A binder for this PhoU domain-containing protein had to cover a long, largely hydrophobic helical surface while accommodating the acidic side chains along it. Burying nonpolar groups is favorable, but taking water away from a carboxylate is costly unless a polar partner replaces it.

Target sequence: MPREDFDLQLNQLQQEVETLAQIVGKSINRAVDALKRRDIVASQEVSMTTITSTRSGSKLKIVVLDMIATQQPMAGDLRAIISLLHIVVELERMGDYAEGIAKISLSMGDAPPLKPLIDIPRMAEKATTCWRTASTHYSTETW

Starting minibinder sequence: MKKTLKKILKIFSEISEKAIKKVEEVKKENKNSKGSSIINAILILLYLILIRIKYVRYLLQQLL

Predicted starting complex, target first:
């Protein structure tokens, strides 16, 4: 029978995922705010936050693997652990995107006005379409 | 478990709303500017964040 050790590990995993979500959320907020102000300090904080969130995400993946190997969780608990692992992966990706925004924001005032050769406007329209499609698919309300 | 998951949902509801408003601001700038590839790159990254938030909210709702 799993003991208090499993419940303690699961509770700690959830709290660490919450902490990671707060870190990434702050990173996104700072990156978005930096767009208006070209705030060097905010952009550096986003980079430091990404380093922290990448380390935390890597540690949490190891914790998940260890829990599965040592606790042999049953279906309901396994589903919860795997869902938390997916959330960690998504949070890391968001942190990377926030860092990308912050770095682009810093370069907007310094870069000469050169147009890139690639289809960036087309990519922006495709990302908009993907956003609308994802909203439809992940809603259980209407198709 | 439920309390922690609801905190995470609240964080991303607030972030999603802010990101959507910023997308609208950036799209307006893109129409008034030269269609800068830098502005379009920002739009792509903002939309990618919103897609990931949508998936995270879906996963959290399944746990609740």
């Amino acid at each position: 029978m799993p003991r208090e050790d499993f419940d303690l590990q699961l509770n700690q995993l959830q709290q660490e995922v919450e902490t990671l979500a707060q870190i990434v959320g702050k990173s996104i907020n700072r990156a978005v705010d930096a767009l208006k102000r070209r705030d060097i300090v905010a952009s550096q904080e986003v980079s430091m936050t990404t380093i922290t969130s990448t380390r935390s995400g890597s540690k949490l993946k190891i914790v998940v693997l260890d829990m599965i190997a040592t606790q042999q969780p049953m279906a309901g608990d396994l589903r919860a652990i795997i869902s938390l692992l997916h959330i960690v992966v998504e949070l890391e990706r968001m942190g990377d995107y926030a860092e990308g925004i912050a770095k682009i924001s810093l370069s907007m005032g310094d870069a000469p006005p050169l147009k890139p050769l690639i289809d960036i406007p087309r990519m922006a329209e495709k990302a908009t379409t993907c956003w609308r499609t994802a909203s439809t698919h992940y809603s259980t309300e209407t198709w | 478990m439920k309390k922690t998951l609801k905190k995470i949902l609240k964080i991303f509801s607030e972030i999603s709303e802010k990101a959507i408003k910023k997308v609208e601001e950036v799209k307006k700038e893109n129409k008034n500017s030269k269609g800068s590839s830098i502005i379009n790159a920002i739009l792509i990254l903002l939309y990618l964040i919103l897609i990931r938030i949508k998936y995270v909210r879906y996963l959290l709702q399944q746990l609740l």

All structures and binding effects described here were predicted by computation, and none was measured.

The 64-residue binder laid two helices against the site. Its Phe12, Leu45, Leu46 and Ile49 met a hydrophobic patch around the target's Ile28, Met94, Tyr97 and Ile101, while its Lys18 and Arg52 formed salt bridges with target Asp33 and Glu90. Each mutant was made from the working design, meaning the best binder so far.

The first mutant was K7Y+N40W+I49A. Binder Lys7 had rested against target Glu18, Asn40 against Ile120, and Ile49 against Ile28 and Tyr97. It scored far below the starting design and could not be placed reliably on the target. Alanine may have left a cavity in the hydrophobic patch, though either new aromatic ring could also have interfered.

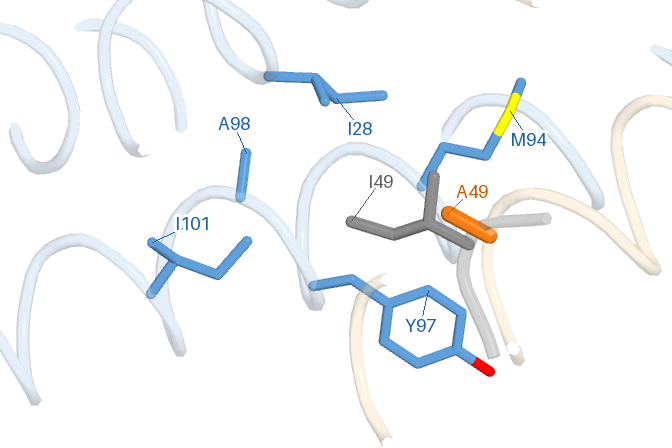
I49A near target Ile28 and Tyr97, with the old side chain gray, the new one orange and target residues blue. Throughout, dashed lines are the polar contacts of just the one model drawn; only those that persist from model to model count as bonds in the text.

In F12T+K22E+L60F, the replacements fell on Phe12, which touched target Ala21, Leu91 and Met94, Lys22, which touched Val32 and Leu35, and Leu60, which touched Ile87. The modelled interaction became much weaker, leaving no dependable arrangement to inspect. Threonine probably could not fill the space of the phenyl ring, but its effect was not isolated.

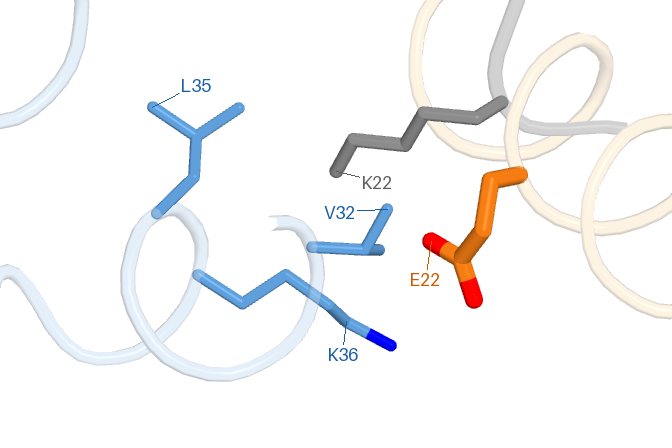
K22E beside target Val32, Leu35 and Lys36.

I20R+L46Q+L48I altered Ile20, which grazed target Trp131, and the leucines lying against target Ile101 and Tyr97. The modelled interface deteriorated sharply, and the binder's position became uncertain. One plausible cause was the polar amide of Gln46 facing a hydrocarbon side chain that offered no hydrogen bonds.

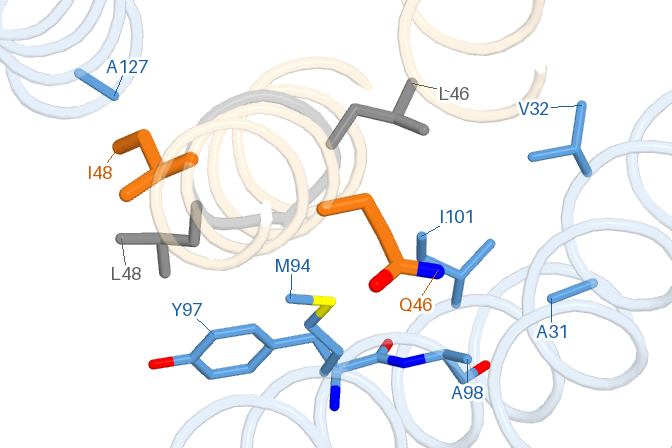
L46Q and L48I laid onto the earlier design's pose, near target Tyr97 and Ile101.

Next came K7R+N40K+Y47E. Lys7 and Asn40 had touched target Glu18 and Ile120, while Tyr47 had contacted Ala127 and Trp131 and hydrogen-bonded to Thr128. This mutant scored about level with the working design and was not kept. Arg7 made a salt bridge with target Glu18, but Lys40 and Glu47 found no lasting partners, and binder Ile44 and Leu50 lost packing. Either those contacts mattered little or the new bridge offset their loss.

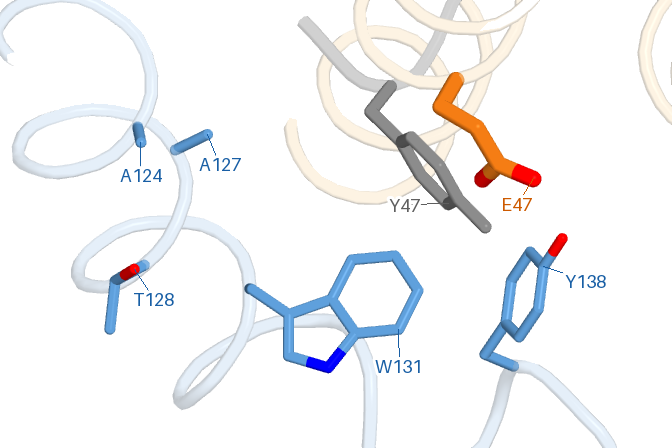
Y47E with target Ala127, Thr128 and Trp131.

I11R+I42F+R52E replaced Ile11, next to target Gln22, and Ile42, against Leu35 and Ile104. It also replaced Arg52, which bridged to target Glu90, lay along Arg93 and Met94, and hydrogen-bonded to Tyr97. The result was a far weaker modelled interaction with no trustworthy structure. Glu52 might have repelled target Glu90, and Phe42 might have been too bulky.

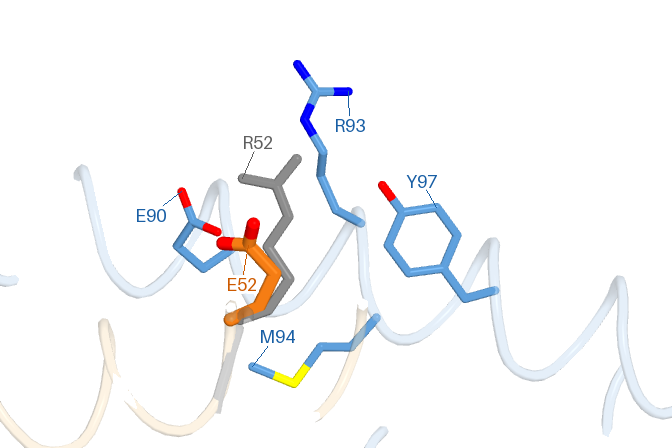
R52E superimposed on the earlier pose, with target Glu90, Arg93, Met94 and Tyr97.

Toward the binder's amino terminus, M1L+T4V+I15M changed Met1, on target Gln14, Thr4, on Gln14 and Glu18, and Ile15, on Gly25 and Ile28. The mutant scored below the working design. Leu1 moved to target Leu10, Val4 kept only Gln14, and Met15 kept only Gly25. Target Asp33 also switched its salt bridge from binder Lys18 to Lys22. Flexible methionine perhaps fitted this shallow spot less well than branched isoleucine.

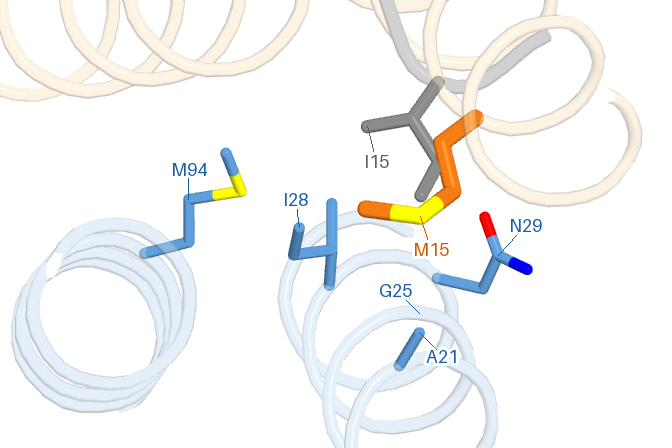
I15M near target Gly25 and Ile28.

N40H+Y47I+R52Y revisited Asn40, beside target Ile120, Tyr47, beside Thr128 and Trp131, and Arg52, the partner of Glu90. It scored far lower, and no convincing complex emerged. As with R52E, position 52 had lost its positive charge, which suggested a shared cause without proving one.

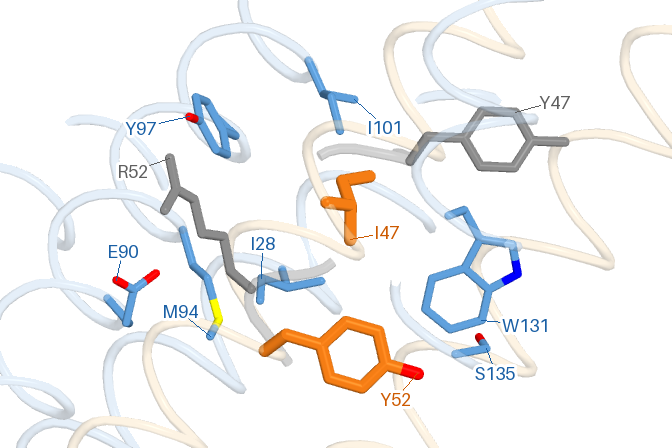
R52Y and Y47I laid onto the earlier pose, with target Glu90, Tyr97 and Trp131.

Y47H+R52K+L63M exchanged the same tyrosine and arginine, along with Leu63, which sat against target Ala80, Ser83 and Leu84. The modelled interaction was essentially unchanged, so the working design stayed. Lys52 preserved the salt bridge with target Glu90 and Met63 kept the leucine's contacts, whereas His47 made no steady contact. Retaining a cation at position 52 seemed to matter more than retaining arginine's hydrogen bond.

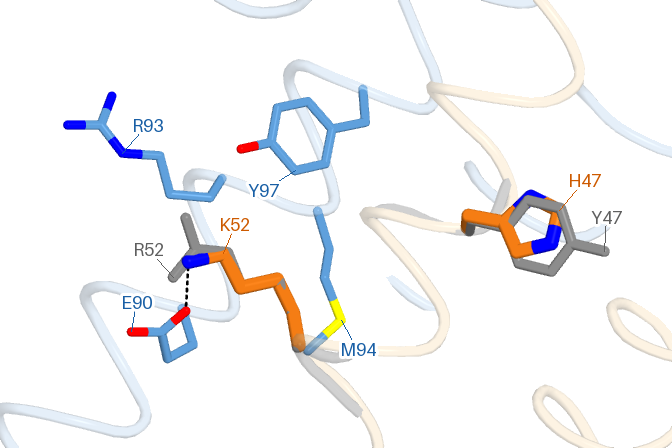
R52K and Y47H with the old binder laid onto the new pose, showing target Glu90, Met94 and Tyr97.

Before I53Y+K54L+Y55L, Ile53 had touched target Met94, Lys54 had touched Ser135 and Tyr138, and Tyr55 had touched Glu90. With these replacements the modelled interface deteriorated severely. No reliable contacts remained to explain why, although a tyrosine at position 53 could have crowded target Met94.

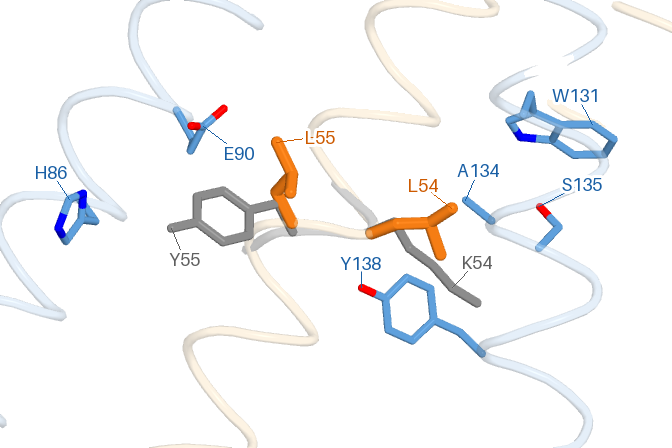
K54L and Y55L among target Glu90, Ser135 and Tyr138.

M1L+K18S+I42A involved Met1, on target Gln14, Lys18, which touched Val32 and paired with Asp33, and Ile42, on Leu35 and Ile104. The modelled interaction got weaker. Leu1 added target Leu10, Ser18 hydrogen-bonded to Asn29, and binder Lys22 took over the salt bridge. Ala42 scarcely reached its hydrophobic neighbors, making lost packing a likely contributor.

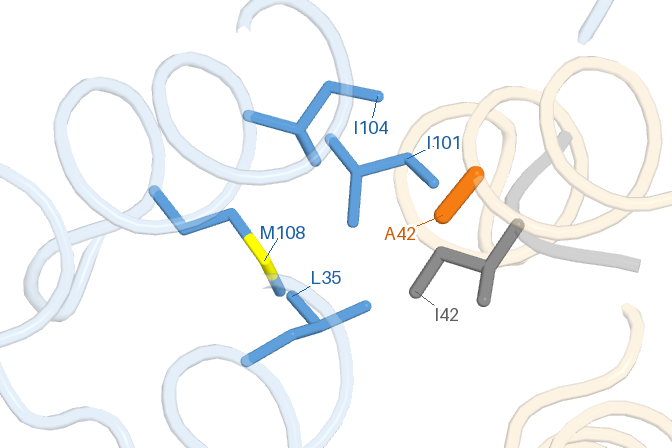
I42A with target Leu35, Ile101 and Ile104.

Leucines entered the second helix in I44L+Y47L+I49L. Ile44 had contacted target Ile120, Met123 and Ala124, Tyr47 the patch around Thr128, and Ile49 both Ile28 and Tyr97. This mutant scored below the working design. Leu44 kept its partners, Leu47 only brushed the surface, and Leu49 traded target Tyr97 for Met94. Binder Leu45 also lost target Tyr97, suggesting that packing around this ring depended on shape as well as hydrophobicity.

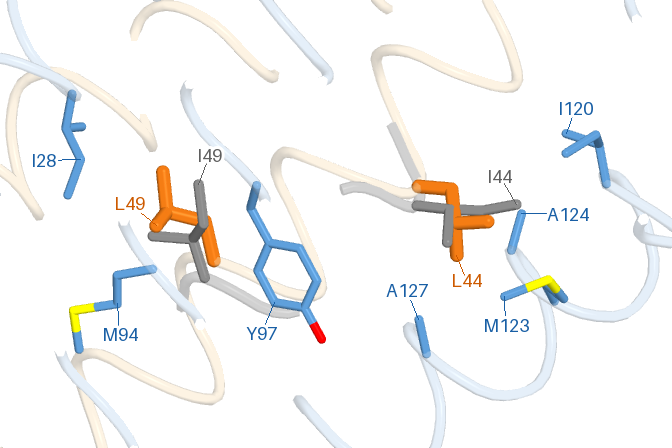
I44L and I49L with target Ile28, Met94, Tyr97, Ile120 and Met123.

S37D+K54R+L59I changed Ser37, which skimmed target Leu114 and Ile120, Lys54, on Ser135 and Tyr138, and Leu59, on His86 and Ile87. The modelled interface neither improved nor deteriorated appreciably, and the starting sequence remained the working design. Asp37 stayed peripheral, Arg54 shifted to target Trp131 and Ala134, and Ile59 met Ser83 and Ile87. These positions apparently allowed alternative packing.

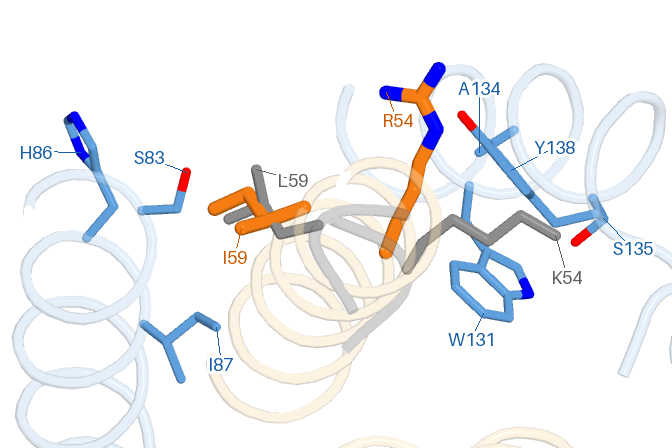
K54R and L59I near target Ser83, Ile87, Trp131 and Tyr138.

In M1P+I11L+K21E, Met1 had touched target Gln14 and Ile11 had touched Gln22, while Lys21 had no regular partner on the target. The mutant scored above the working design and replaced it. Leu11 reached target Ala21 as well as Gln22, Pro1 grazed Asn11 and Gln14, and Glu21 stayed out of the interface. Leucine's added packing and greater helix preference may have helped, but no replacement was tested alone.

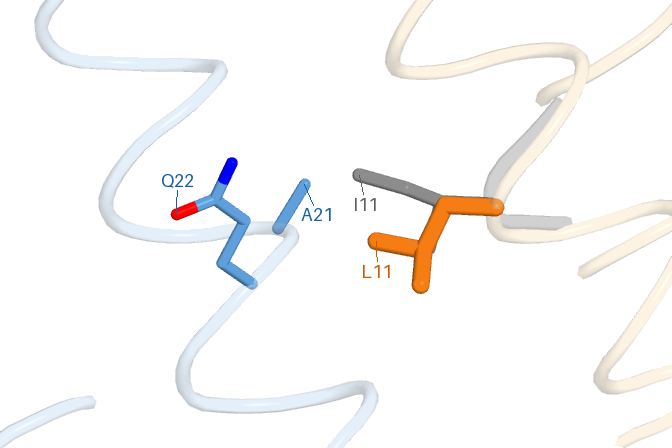
I11L beside target Ala21 and Gln22.

On that background, T4P+E17V+Y55K replaced Thr4, against target Gln14 and Glu18, Glu17, outside the interface, and Tyr55, against target Glu90. The modelled interaction got stronger, and all three replacements were carried forward. Pro4 added target Gln15, Val17 remained uninvolved, and Lys55 joined Arg52 in bridging to target Glu90. These gains plausibly outweighed the loss of a salt bridge from Lys7 to target Glu18 and of the hydrogen bond from Arg52 to target Tyr97.

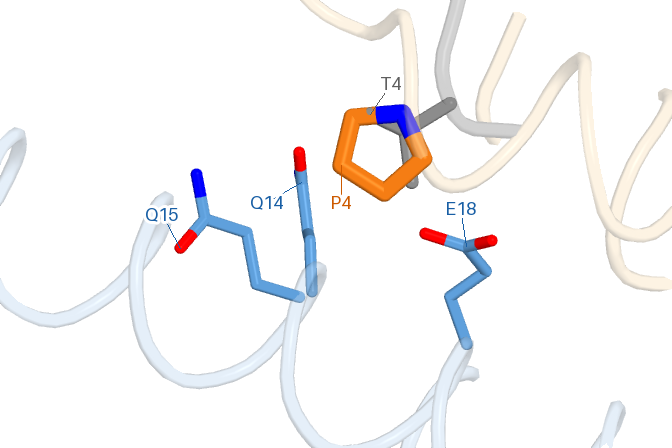
T4P with target Gln14, Gln15 and Glu18.

K6R+L9Y+E14K altered first-helix residues that had no sustained contact with the target. It scored much the same and was set aside. The new side chains did not engage the target either, which probably explained the indifference, although binder Tyr47 and Leu50 gained contacts with target Ala127 and Trp131.

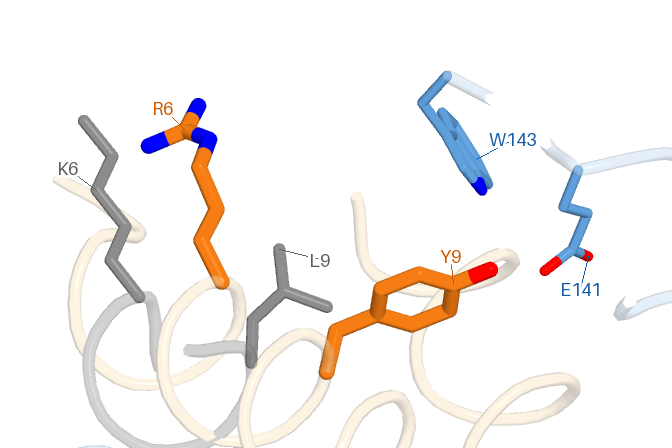
L9Y and K6R with target Glu141 and Trp143.

L9F+Y47F+R52V changed the noncontacting Leu9, Tyr47, which now touched only target Trp131, and Arg52, still paired with Glu90. The modelled interface deteriorated greatly. Neither phenylalanine held a target contact, and Val52 lay against target Glu90, Met94 and Tyr97 without a salt bridge. Because positions 9 and 47 had tolerated other replacements, the missing charge was the likeliest cause, even with Lys55 present.

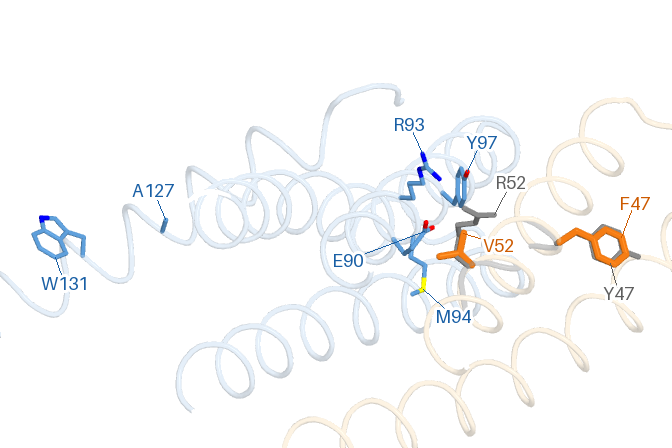
R52V and Y47F with target Glu90, Met94, Tyr97 and Trp131.

K18Y+K22T+Y47E replaced Lys18, the partner of target Asp33, Lys22, on Val32 and Leu35, and Tyr47, on Trp131. The modelled interaction held steady, and the working design was retained. Tyr18 hydrogen-bonded to target Asp33 and touched Asn29 and Val32, Thr22 met Val32 and Lys36, and Glu47 again went unpartnered. That hydrogen bond and a new salt bridge from binder Glu25 to target Lys36 may have compensated for the lost ion pair.

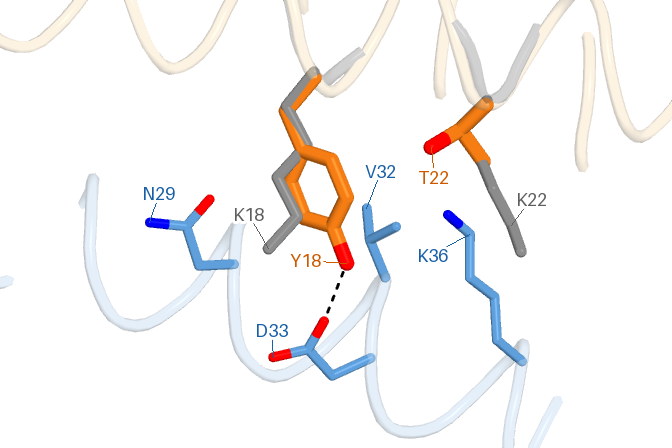
K18Y and K22T with the old binder laid onto the new pose, near target Asn29, Val32, Asp33 and Lys36.

P4S+F12W+Q61E changed Pro4, on target Gln14, Gln15 and Glu18, Phe12, among Ala21, Leu91 and Met94, and the noncontacting Gln61. It scored far below the working design and had no credible placement. Tryptophan may have overfilled a pocket that threonine had underfilled, though other replacements accompanied both.

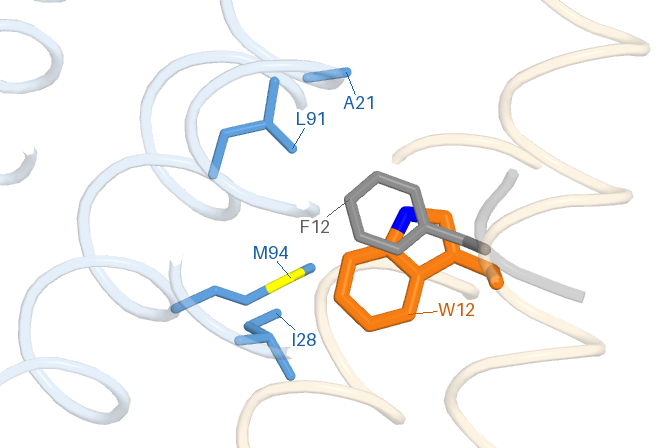
F12W laid onto the earlier pose, among target Ala21, Ile28, Leu91 and Met94.

The best design overall combined M1P+I11L+K21E with T4P+E17V+Y55K. It scored far above the start, and its interface was predicted with confidence.

Final sequence: PKKPLKKILKLFSEISVKAIEKVEEVKKENKNSKGSSIINAILILLYLILIRIKKVRYLLQQLL

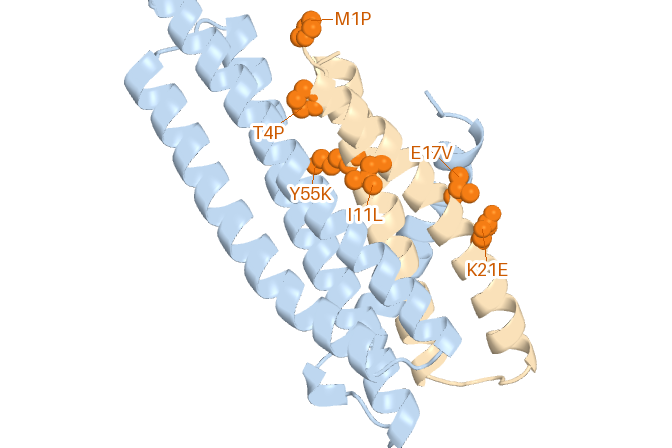
The final complex, with the target pale blue, the binder pale orange and side chains that differ from the start as orange spheres.

The predictions favored a closely fitted hydrophobic face, with phenylalanine at binder position 12, isoleucines at 15, 42 and 49, and leucines at 45 and 46. Together these covered target Ile28, Leu35, Leu91, Met94, Tyr97, Ile101 and Ile104. They also favored arginine or lysine at position 52 opposite target Glu90. Lysine at 55, leucine at 11 and proline at 4 accompanied the gains, while position 18 accepted either lysine or tyrosine beside target Asp33, and position 47 appeared fairly permissive.

Because replacements came in groups, these preferences remained inferences. The predictions argued against removing the positive charge at position 52, markedly shrinking or enlarging the buried side chains, or putting polar groups on the hydrophobic patch.